Designing a nanobody against a HEPN domain protein

The target, a HEPN domain-containing protein from Chloroflexota, poses a problem of mixed chemistry. Its site spans helices and loops, where small nonpolar patches lie among charged and polar groups. A binder must cover the former without burying the latter unpartnered. All structures here are computed, and each change in binding reflects a model's assessment of the interface rather than a measurement.

Target sequence: MSFDWSDYLKLAEALTRDPVSPGPEEASLRTAISRAYYAAYRSASNLAASRGEIVPSGLASDHGLVIAHFRNATDPARRKIGAGLSRLRGNRNKADYDDVFTGRPADTARSSVALARNILNALGSL

Starting nanobody: QVQLQESGGGLVQPGGSLRLSCTASESFSHILYMGWYRQISGKERELVARIGFRGGRTDYSDSVKGRFTITRDNTKNTVYLQMNSLKRGDTAVYYCNALVVSEDSDEDIWGQGTQVTVSS

Backbone model:
């Protein structure tokens, strides 16, 4: 049984709606931001690889490979997915690595979840 | 940084052939696509052909399908565009392009351009 990466989006949605409180509310929202990206990224990577469109290495450089593949595709639908993945990755970098989160974590979590959902829907229509 | 050295091009009669080449200064390991765009006078630069280095597709514009063939030679870090059955409408400046992927970004690298003129 392979893992369903869209379950990370379900988790991200739940944490965004009902963050752990009192206590680690920001950690809940940062987790949602991070998992929304991974849901979209892994789903996009698996689809592109299954169609022979990319050959992932299994290394960290695969993030750039997958995003560049979509951003530089000849069709507009794939380009839109690539732009969304790039924005989600930026939000994930802030959530995972910045000691101080610039902006409002709840707003960023809501936008990341919405964007990831749109990307999953777009991948399903390819 | 990847630098591109172009060669080929020139004047040819309709129905003739030319071969363009483009050599990258580094190995292909950081390159997702290499290929050719062209700029017909008064128009925006458009994709002609590109070839993938990490799985990727070989893509051709509809206007050149069946007439142009892109290939690569990893031993020379070089890609080639074989241009057959050339038409007056193929007259343009042809730019080699490499799409270079880094950890945080992707970047288009461009050659200086090679004139191709199809005229009787």
């Amino acid at each position: 049984m392979s893992f369903d990466w869209s379950d990370y989006l379900k988790l991200a949605e739940a944490l965004t709606r009902d963050p752990v409180s009192p206590g680690p509310e920001e950690a809940s929202l940062r987790t949602a931001i991070s998992r929304a990206y991974y849901a979209a990224y892994r789903s996009a990577s698996n689809l592109a690889a299954s169609r022979g469109e990319i050959v992932p290495s299994g290394l960290a450089s695969d993030h750039g490979l997958v995003i560049a593949h979509f951003r530089n595709a000849t069709d507009p639908a794939r380009r839109k997915i690539g732009a969304g993945l790039s924005r989600l990755r930026g939000n994930r970098n802030k959530a995972d690595y910045d000691d101080v989160f610039t902006g409002r974590p709840a707003d960023t979590a809501r936008s990341s979840v919405a964007l990831a959902r749109n990307i999953l829907n777009a991948l399903g229509s390819l | 940084q990847v630098q591109l050295q172009e060669s080929g091009g020139g004047l040819v009669q309709p129905g003739g052939s030319l071969r363009l080449s483009c050599t990258a200064s580094e190995s292909f390991s950081h390159i997702l696509y290499m290929g050719w765009y062209r700029q017909i006078s008064g128009k925006e630069r458009e994709l002609v052909a590109r070839i993938g280095f990490r799985g990727g597709r070989t893509d051709y514009s509809d206007s050149v399908k069946g007439r142009f063939t892109i290939t690569r030679d990893n031993t020379k870090n070089t890609v080639y565009l074989q241009m057959n059955s050339l038409k007056r409408g193929d007259t343009a400046v042809y730019y080699c392009n490499a799409l270079v992927v880094s950890e945080d970004s992707d970047e288009d690298i461009w050659g200086q351009g090679t004139q191709v003129t199809v005229s009787s």

Numbering is sequential along each chain, not by antibody convention. Substitutions are always in the binder, and each trial is compared with the incumbent, the best design so far. The starting design has no reliable predicted pose.

Trial 1. D to N at position 59, in CDR2, lowers predicted affinity. The substitution removes a negative charge, but neither version docks convincingly, so contacts cannot explain the loss. The starting design remains the incumbent.

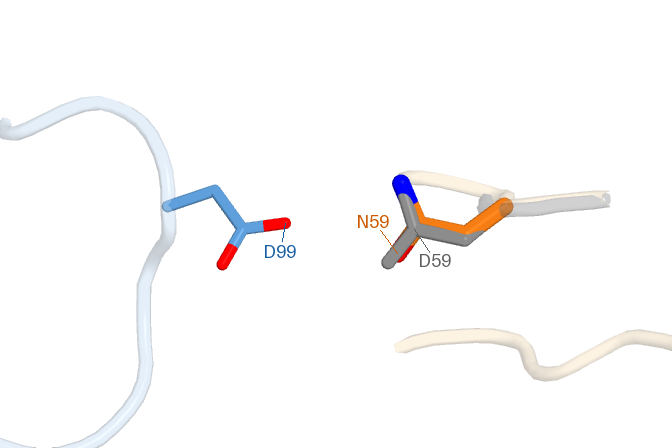
D to N at position 59 near target D99, with the old binder laid onto the new pose; old side chains are gray, new ones orange and target residues blue. Dashes in these pictures mark polar contacts in a single prediction; the description keeps to bonds found in a majority of the models.

Trial 2. With F to I at position 28, in CDR1, predicted affinity is essentially unchanged. Exchanging an aromatic ring for a branched aliphatic chain leaves the pose unresolved, and the substitution is not kept.

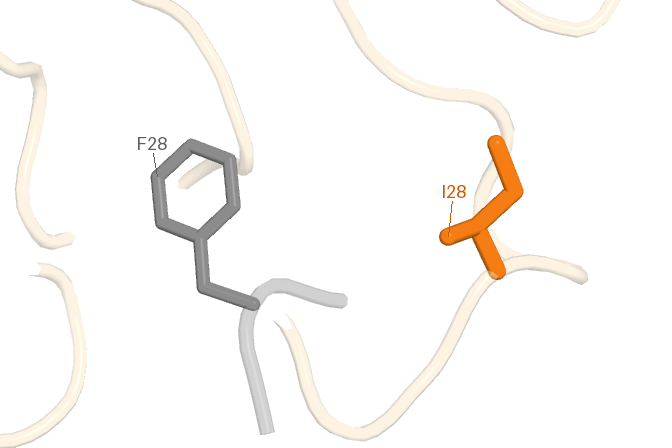
F to I at position 28, with the old binder laid onto the new pose and no target residue close enough to draw.

Trial 3. G to F at position 55, in CDR2, and L to R at position 99, in CDR3, make the modelled interface deteriorate. One adds bulk and the other charge, but without a dependable pose there are no contacts to interpret. Both are discarded.

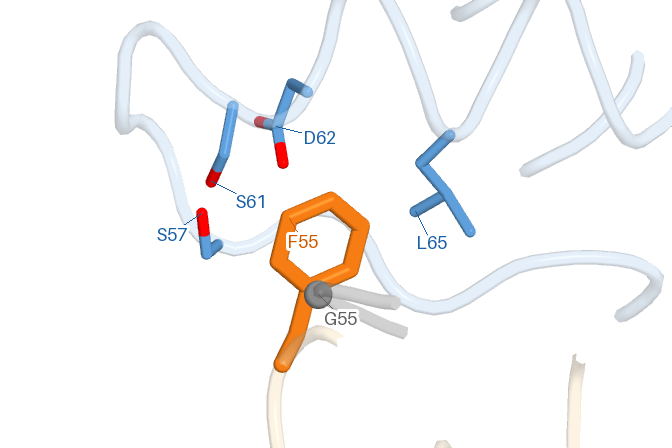
G to F at position 55 with target S57, S61, D62 and L65, the old binder laid onto the new pose.

Trial 4. G to N at position 52 and R to Q at position 54, in CDR2, join D to N at position 108, in CDR3, and predicted affinity rises. A credible pose emerges. Binder N52 hydrogen-bonds to the backbone of target E53, while binder Q54 bonds to the backbone of target V55 and rests against target I54 and L65. Binder N108 makes no lasting contact. Neutral amides plausibly suit a loop with exposed backbone, although no substitution can be credited alone. All three enter the incumbent.

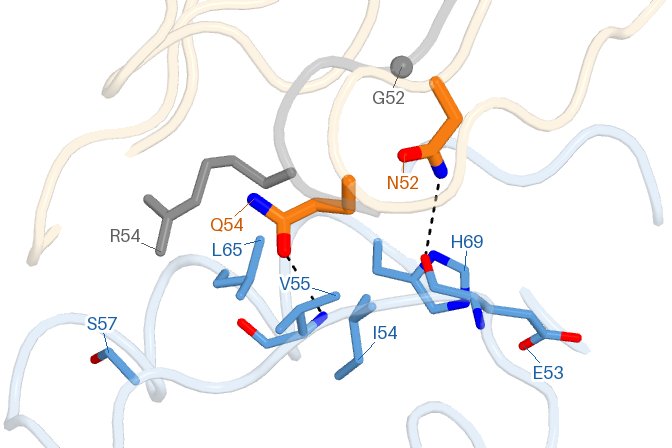
R to Q at position 54 and G to N at position 52, with target E53, I54, V55 and L65.

Trial 5. G to I at position 55 brings a large increase in predicted affinity. The glycine only grazed target G52 and E53, whereas isoleucine packs against E53, and binder Q54 now also packs against target V55. The added nonpolar surface, perhaps with a stiffer CDR2, seems to outweigh losing binder N52's hydrogen bond and binder L32's contact with target H69. This becomes the incumbent.

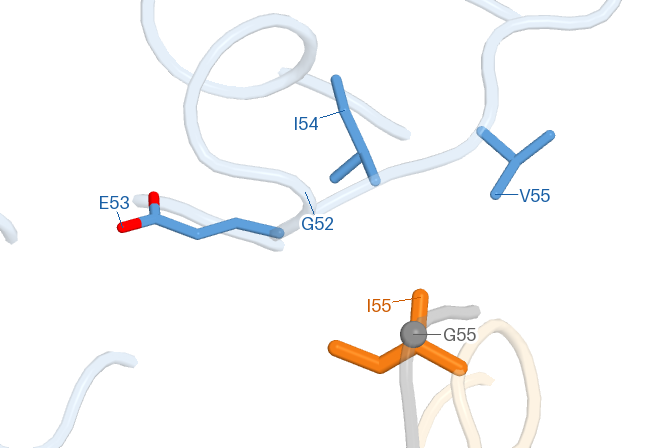
G to I at position 55, beside target G52, E53, I54 and V55.

Trial 6. L to N at position 32, in CDR1, R to N at position 50, in CDR2, and L to N at position 99 cause predicted affinity to fall steeply. In the incumbent, binder L32 covers target A68, binder R50 hydrogen-bonds to the backbone of target N72, and binder L99 lies against N72. Short, polar asparagines probably supply neither the packing nor the reach, and no reliable pose survives. The incumbent stays.

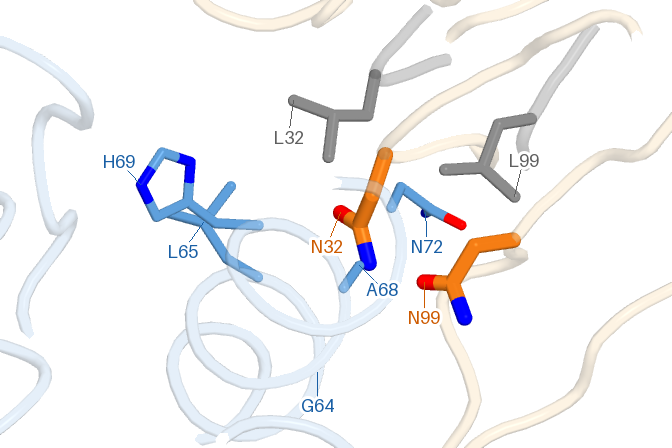
L to N at positions 32 and 99, with target L65, A68, H69 and N72.

Trial 7. After L to I at position 32, the modelled interface deteriorates sharply. The side chain's contact moves from target A68 to L65, and binder V101 also loses A68. These isomers differ only in where they branch, so shape appears to matter here beyond hydrophobicity. Leucine is retained.

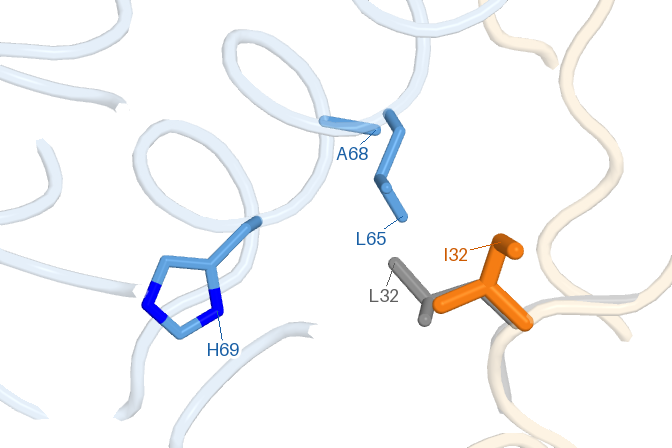
L to I at position 32, facing target L65, A68 and H69.

Trial 8. Y to L at position 33, in CDR1, with R to Q at position 50, decreases predicted affinity greatly. The tyrosine only brushed target N72 and the arginine bonded to its backbone, but neither replacement keeps a stable contact. Binder Q54 also slips off target V55. Glutamine may be too short to replace arginine, though the lost ring could contribute. Neither is kept.

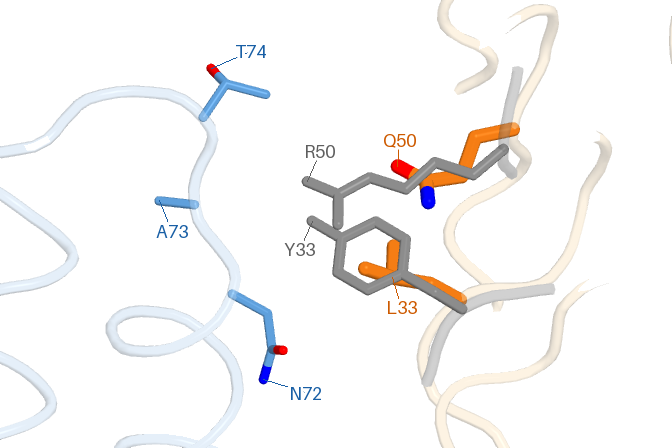
R to Q at position 50 and Y to L at position 33, with target N72, A73 and T74.

Trial 9. Predicted affinity falls a long way with L to V at position 32 and L to R at position 99. The leucines packed against target A68 and N72, respectively, and without them the pose is uncertain. Valine branches early, like isoleucine, and arginine may bring an unwelcome charge near target R71. Either could be responsible, and both are dropped.

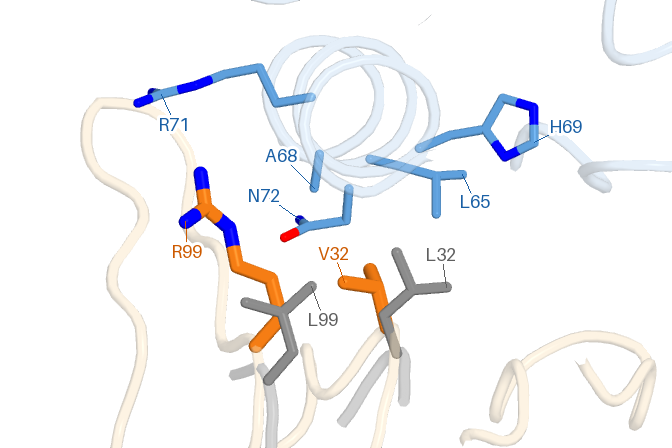
L to V at position 32 and L to R at position 99, with target A68, R71 and N72.

Trial 10. I to L at position 55 and D to E at position 104, in CDR3, reduce predicted affinity. Binder L55 still packs against target E53, and binder L32 gains contact with target L65. Position 104 trades its salt bridge with target R89 for a hydrogen bond from its own backbone. The cost could lie in that exchange or in leucine's different shape. The incumbent holds.

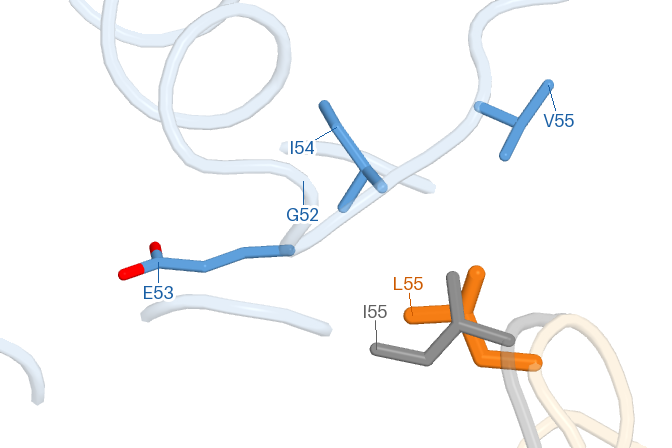
I to L at position 55, beside target G52, E53, I54 and V55.

Trial 11. When F to I at position 28 accompanies D to E at position 104, the modelled interface improves. Position 28 has no persistent target contact before or after. Binder E104 gives up the salt bridge and only skims target R89, while binder E103 gains packing against target S61. These contacts do not clearly explain the gain, but they suggest that the bridge is dispensable and that leucine at 55 was the likelier liability in trial 10. Both substitutions are carried forward.

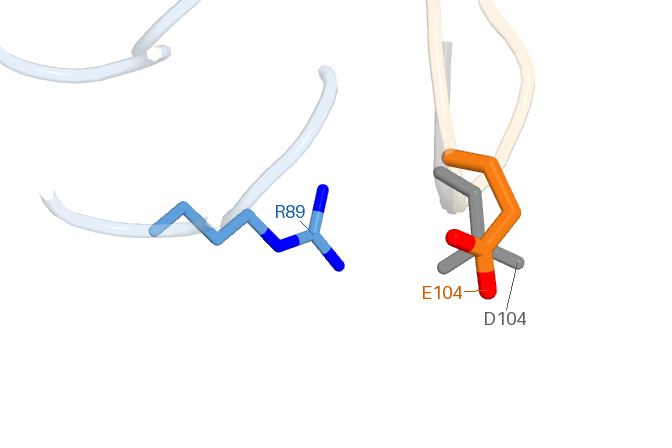
D to E at position 104, near target R89.

Trial 12. Three CDR3 substitutions, L to Y at position 99, E to Y at position 103 and D to N at position 106, make predicted affinity decrease. The pose shifts. Binder Y103 trades target S61 and R89 for extensive contacts including Y38, R92 and Y97, while binder Y99 leaves target N72. Binder D106 had packed against target A68, formed a salt bridge with R71 and hydrogen-bonded to N72; the asparagine instead meets target G64 and R89. Binder R50, Q54 and I55 also lose contacts. The new interactions apparently fail to repay the old, so the variant is set aside.

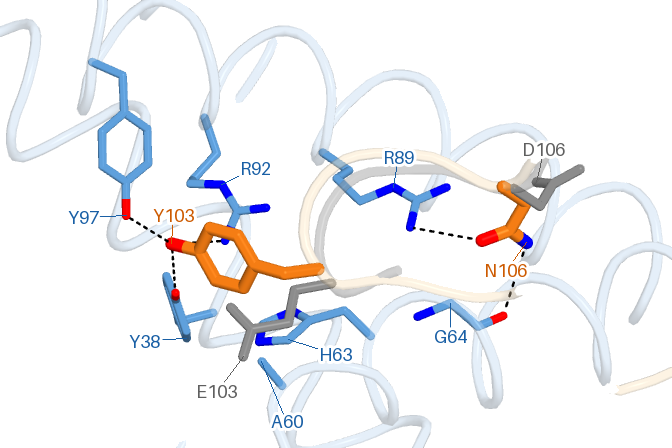
E to Y at position 103 and D to N at position 106 with target Y38, G64, R89, R92 and Y97, the old binder laid onto the new pose.

Trial 13. R to Y at position 57, in CDR2, and S to V at position 102, in CDR3, produce a large fall in predicted affinity. The original residues lightly touched target E53 and G64, respectively, and their replacements hold no contact. Binder E104 gains a hydrogen bond to target N93, but binder Q54 loses target I54 and L65, and binder E103 loses target S61. Peripheral residues may therefore help position the loops. The incumbent stands.

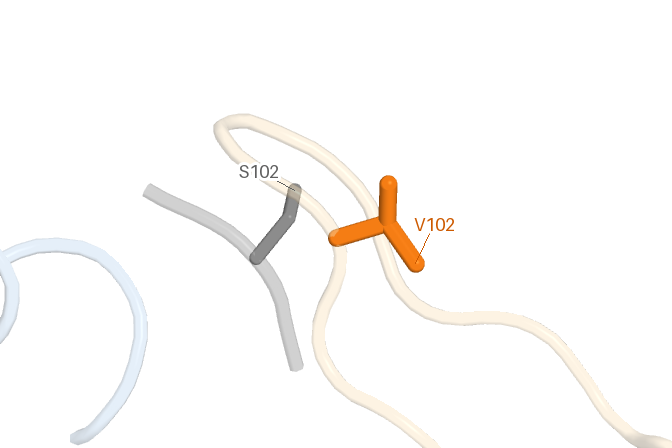
S to V at position 102, with no target residue close enough to draw.

Trial 14. The modelled interface deteriorates with L to V at position 99, V to T at position 101 and D to Y at position 106. Binder V99 keeps target N72, while binder T101 keeps target G64 but loses A68. Binder Y106 lies against target I67, A68 and R71 without aspartate's salt bridge or hydrogen bond. Binder Q54 loses target I54. Gains at target H69 and E53 seemingly cannot compensate, and none of the substitutions is kept.

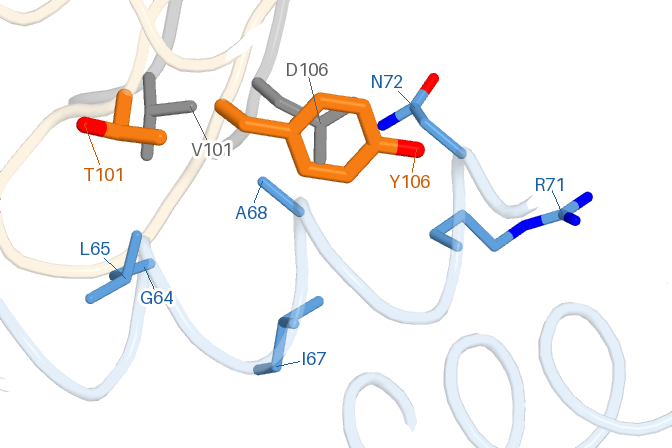
D to Y at position 106 and V to T at position 101, with target G64, I67, A68, R71 and N72.

Trial 15. R to N at position 50, R to H at position 57 and E to Q at position 104 send predicted affinity sharply down. No trustworthy pose remains. Binder R57 and E104 had only marginal contacts, so losing binder R50's bond to the backbone of target N72 is a plausible, unproven cause. All three are discarded.

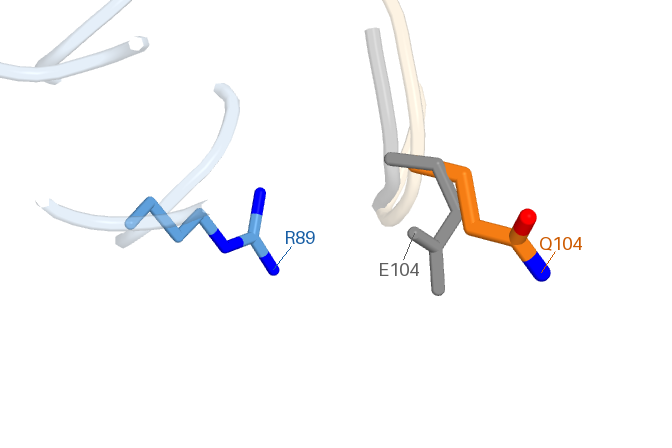
E to Q at position 104 near target R89, with the variant laid onto the earlier design's pose.

Trial 16. With L to Q at position 99, predicted affinity decreases drastically. Leucine's packing against target N72 gives way to an unresolved pose. This lone substitution suggests a need for nonpolar surface even opposite a polar residue, consistent with the earlier asparagine and arginine variants. Leucine stays.

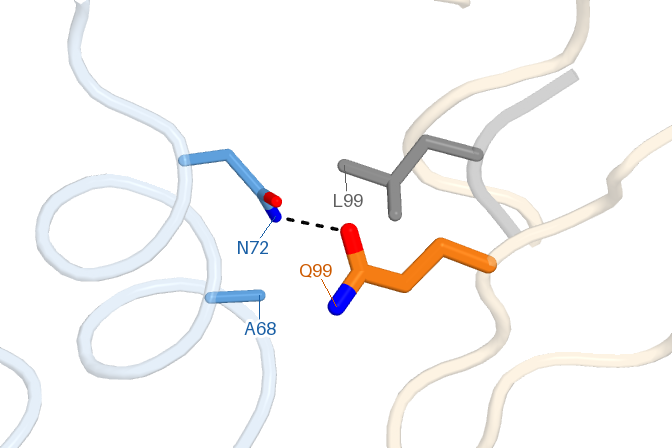
L to Q at position 99, near target A68 and N72.

Trial 17. Q to V at position 54 and D to H at position 106 make the modelled interface deteriorate severely. The variant no longer docks reliably. Valine lacks the amide that likely bonded to the backbone of target V55, and histidine lacks the negative charge that paired with target R71. Their effects cannot be separated, and the incumbent remains.

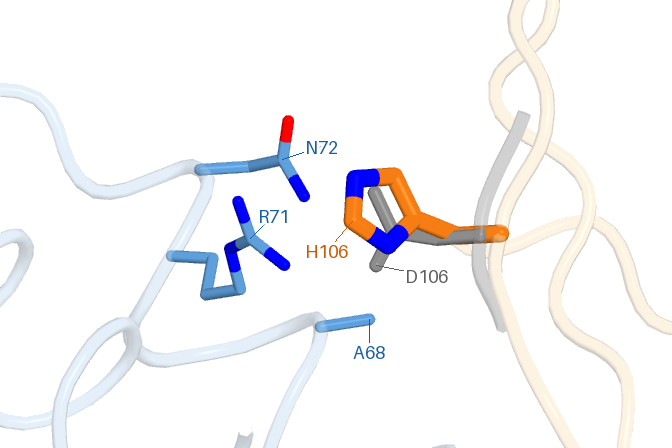
D to H at position 106, near target A68, R71 and N72.

The best design comes from trial 11, with a confidently modelled interface and predicted affinity far above the start. It carries F to I at position 28, G to N at 52, R to Q at 54, G to I at 55, D to E at 104 and D to N at 108.

Final nanobody: QVQLQESGGGLVQPGGSLRLSCTASESISHILYMGWYRQISGKERELVARINFQIGRTDYSDSVKGRFTITRDNTKNTVYLQMNSLKRGDTAVYYCNALVVSEESDENIWGQGTQVTVSS

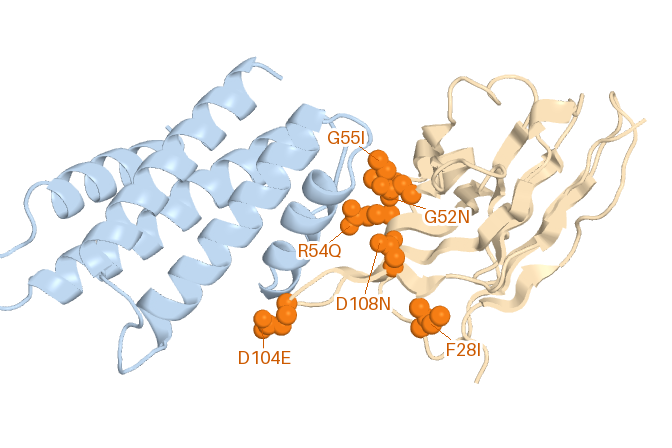
The final complex, with the target pale blue, the binder pale orange and side chains that differ from the start as orange spheres.

The predictions favor a binder that holds both the target's E53 to V55 loop and its helical face from S61 to N72. Single substitutions give the firmest guidance: isoleucine at binder position 55 against target E53, leucine at 32 against target L65 and A68, and leucine at 99 against target N72.

Grouped substitutions suggest, less certainly, an amide at binder position 54 for the target's loop backbone, a long hydrogen-bond donor such as arginine at 50 for the backbone of target N72, valine at 101 over target G64 and A68, and aspartate at 106 for target R71 and N72. Binder E103 meets target S61 and R89, and binder D59 rests on target T74. The predictions disfavor early branching at 32, polar side chains at 99, shortening at 50, loss of charge at 106, and bulky additions that gain contacts while displacing established ones.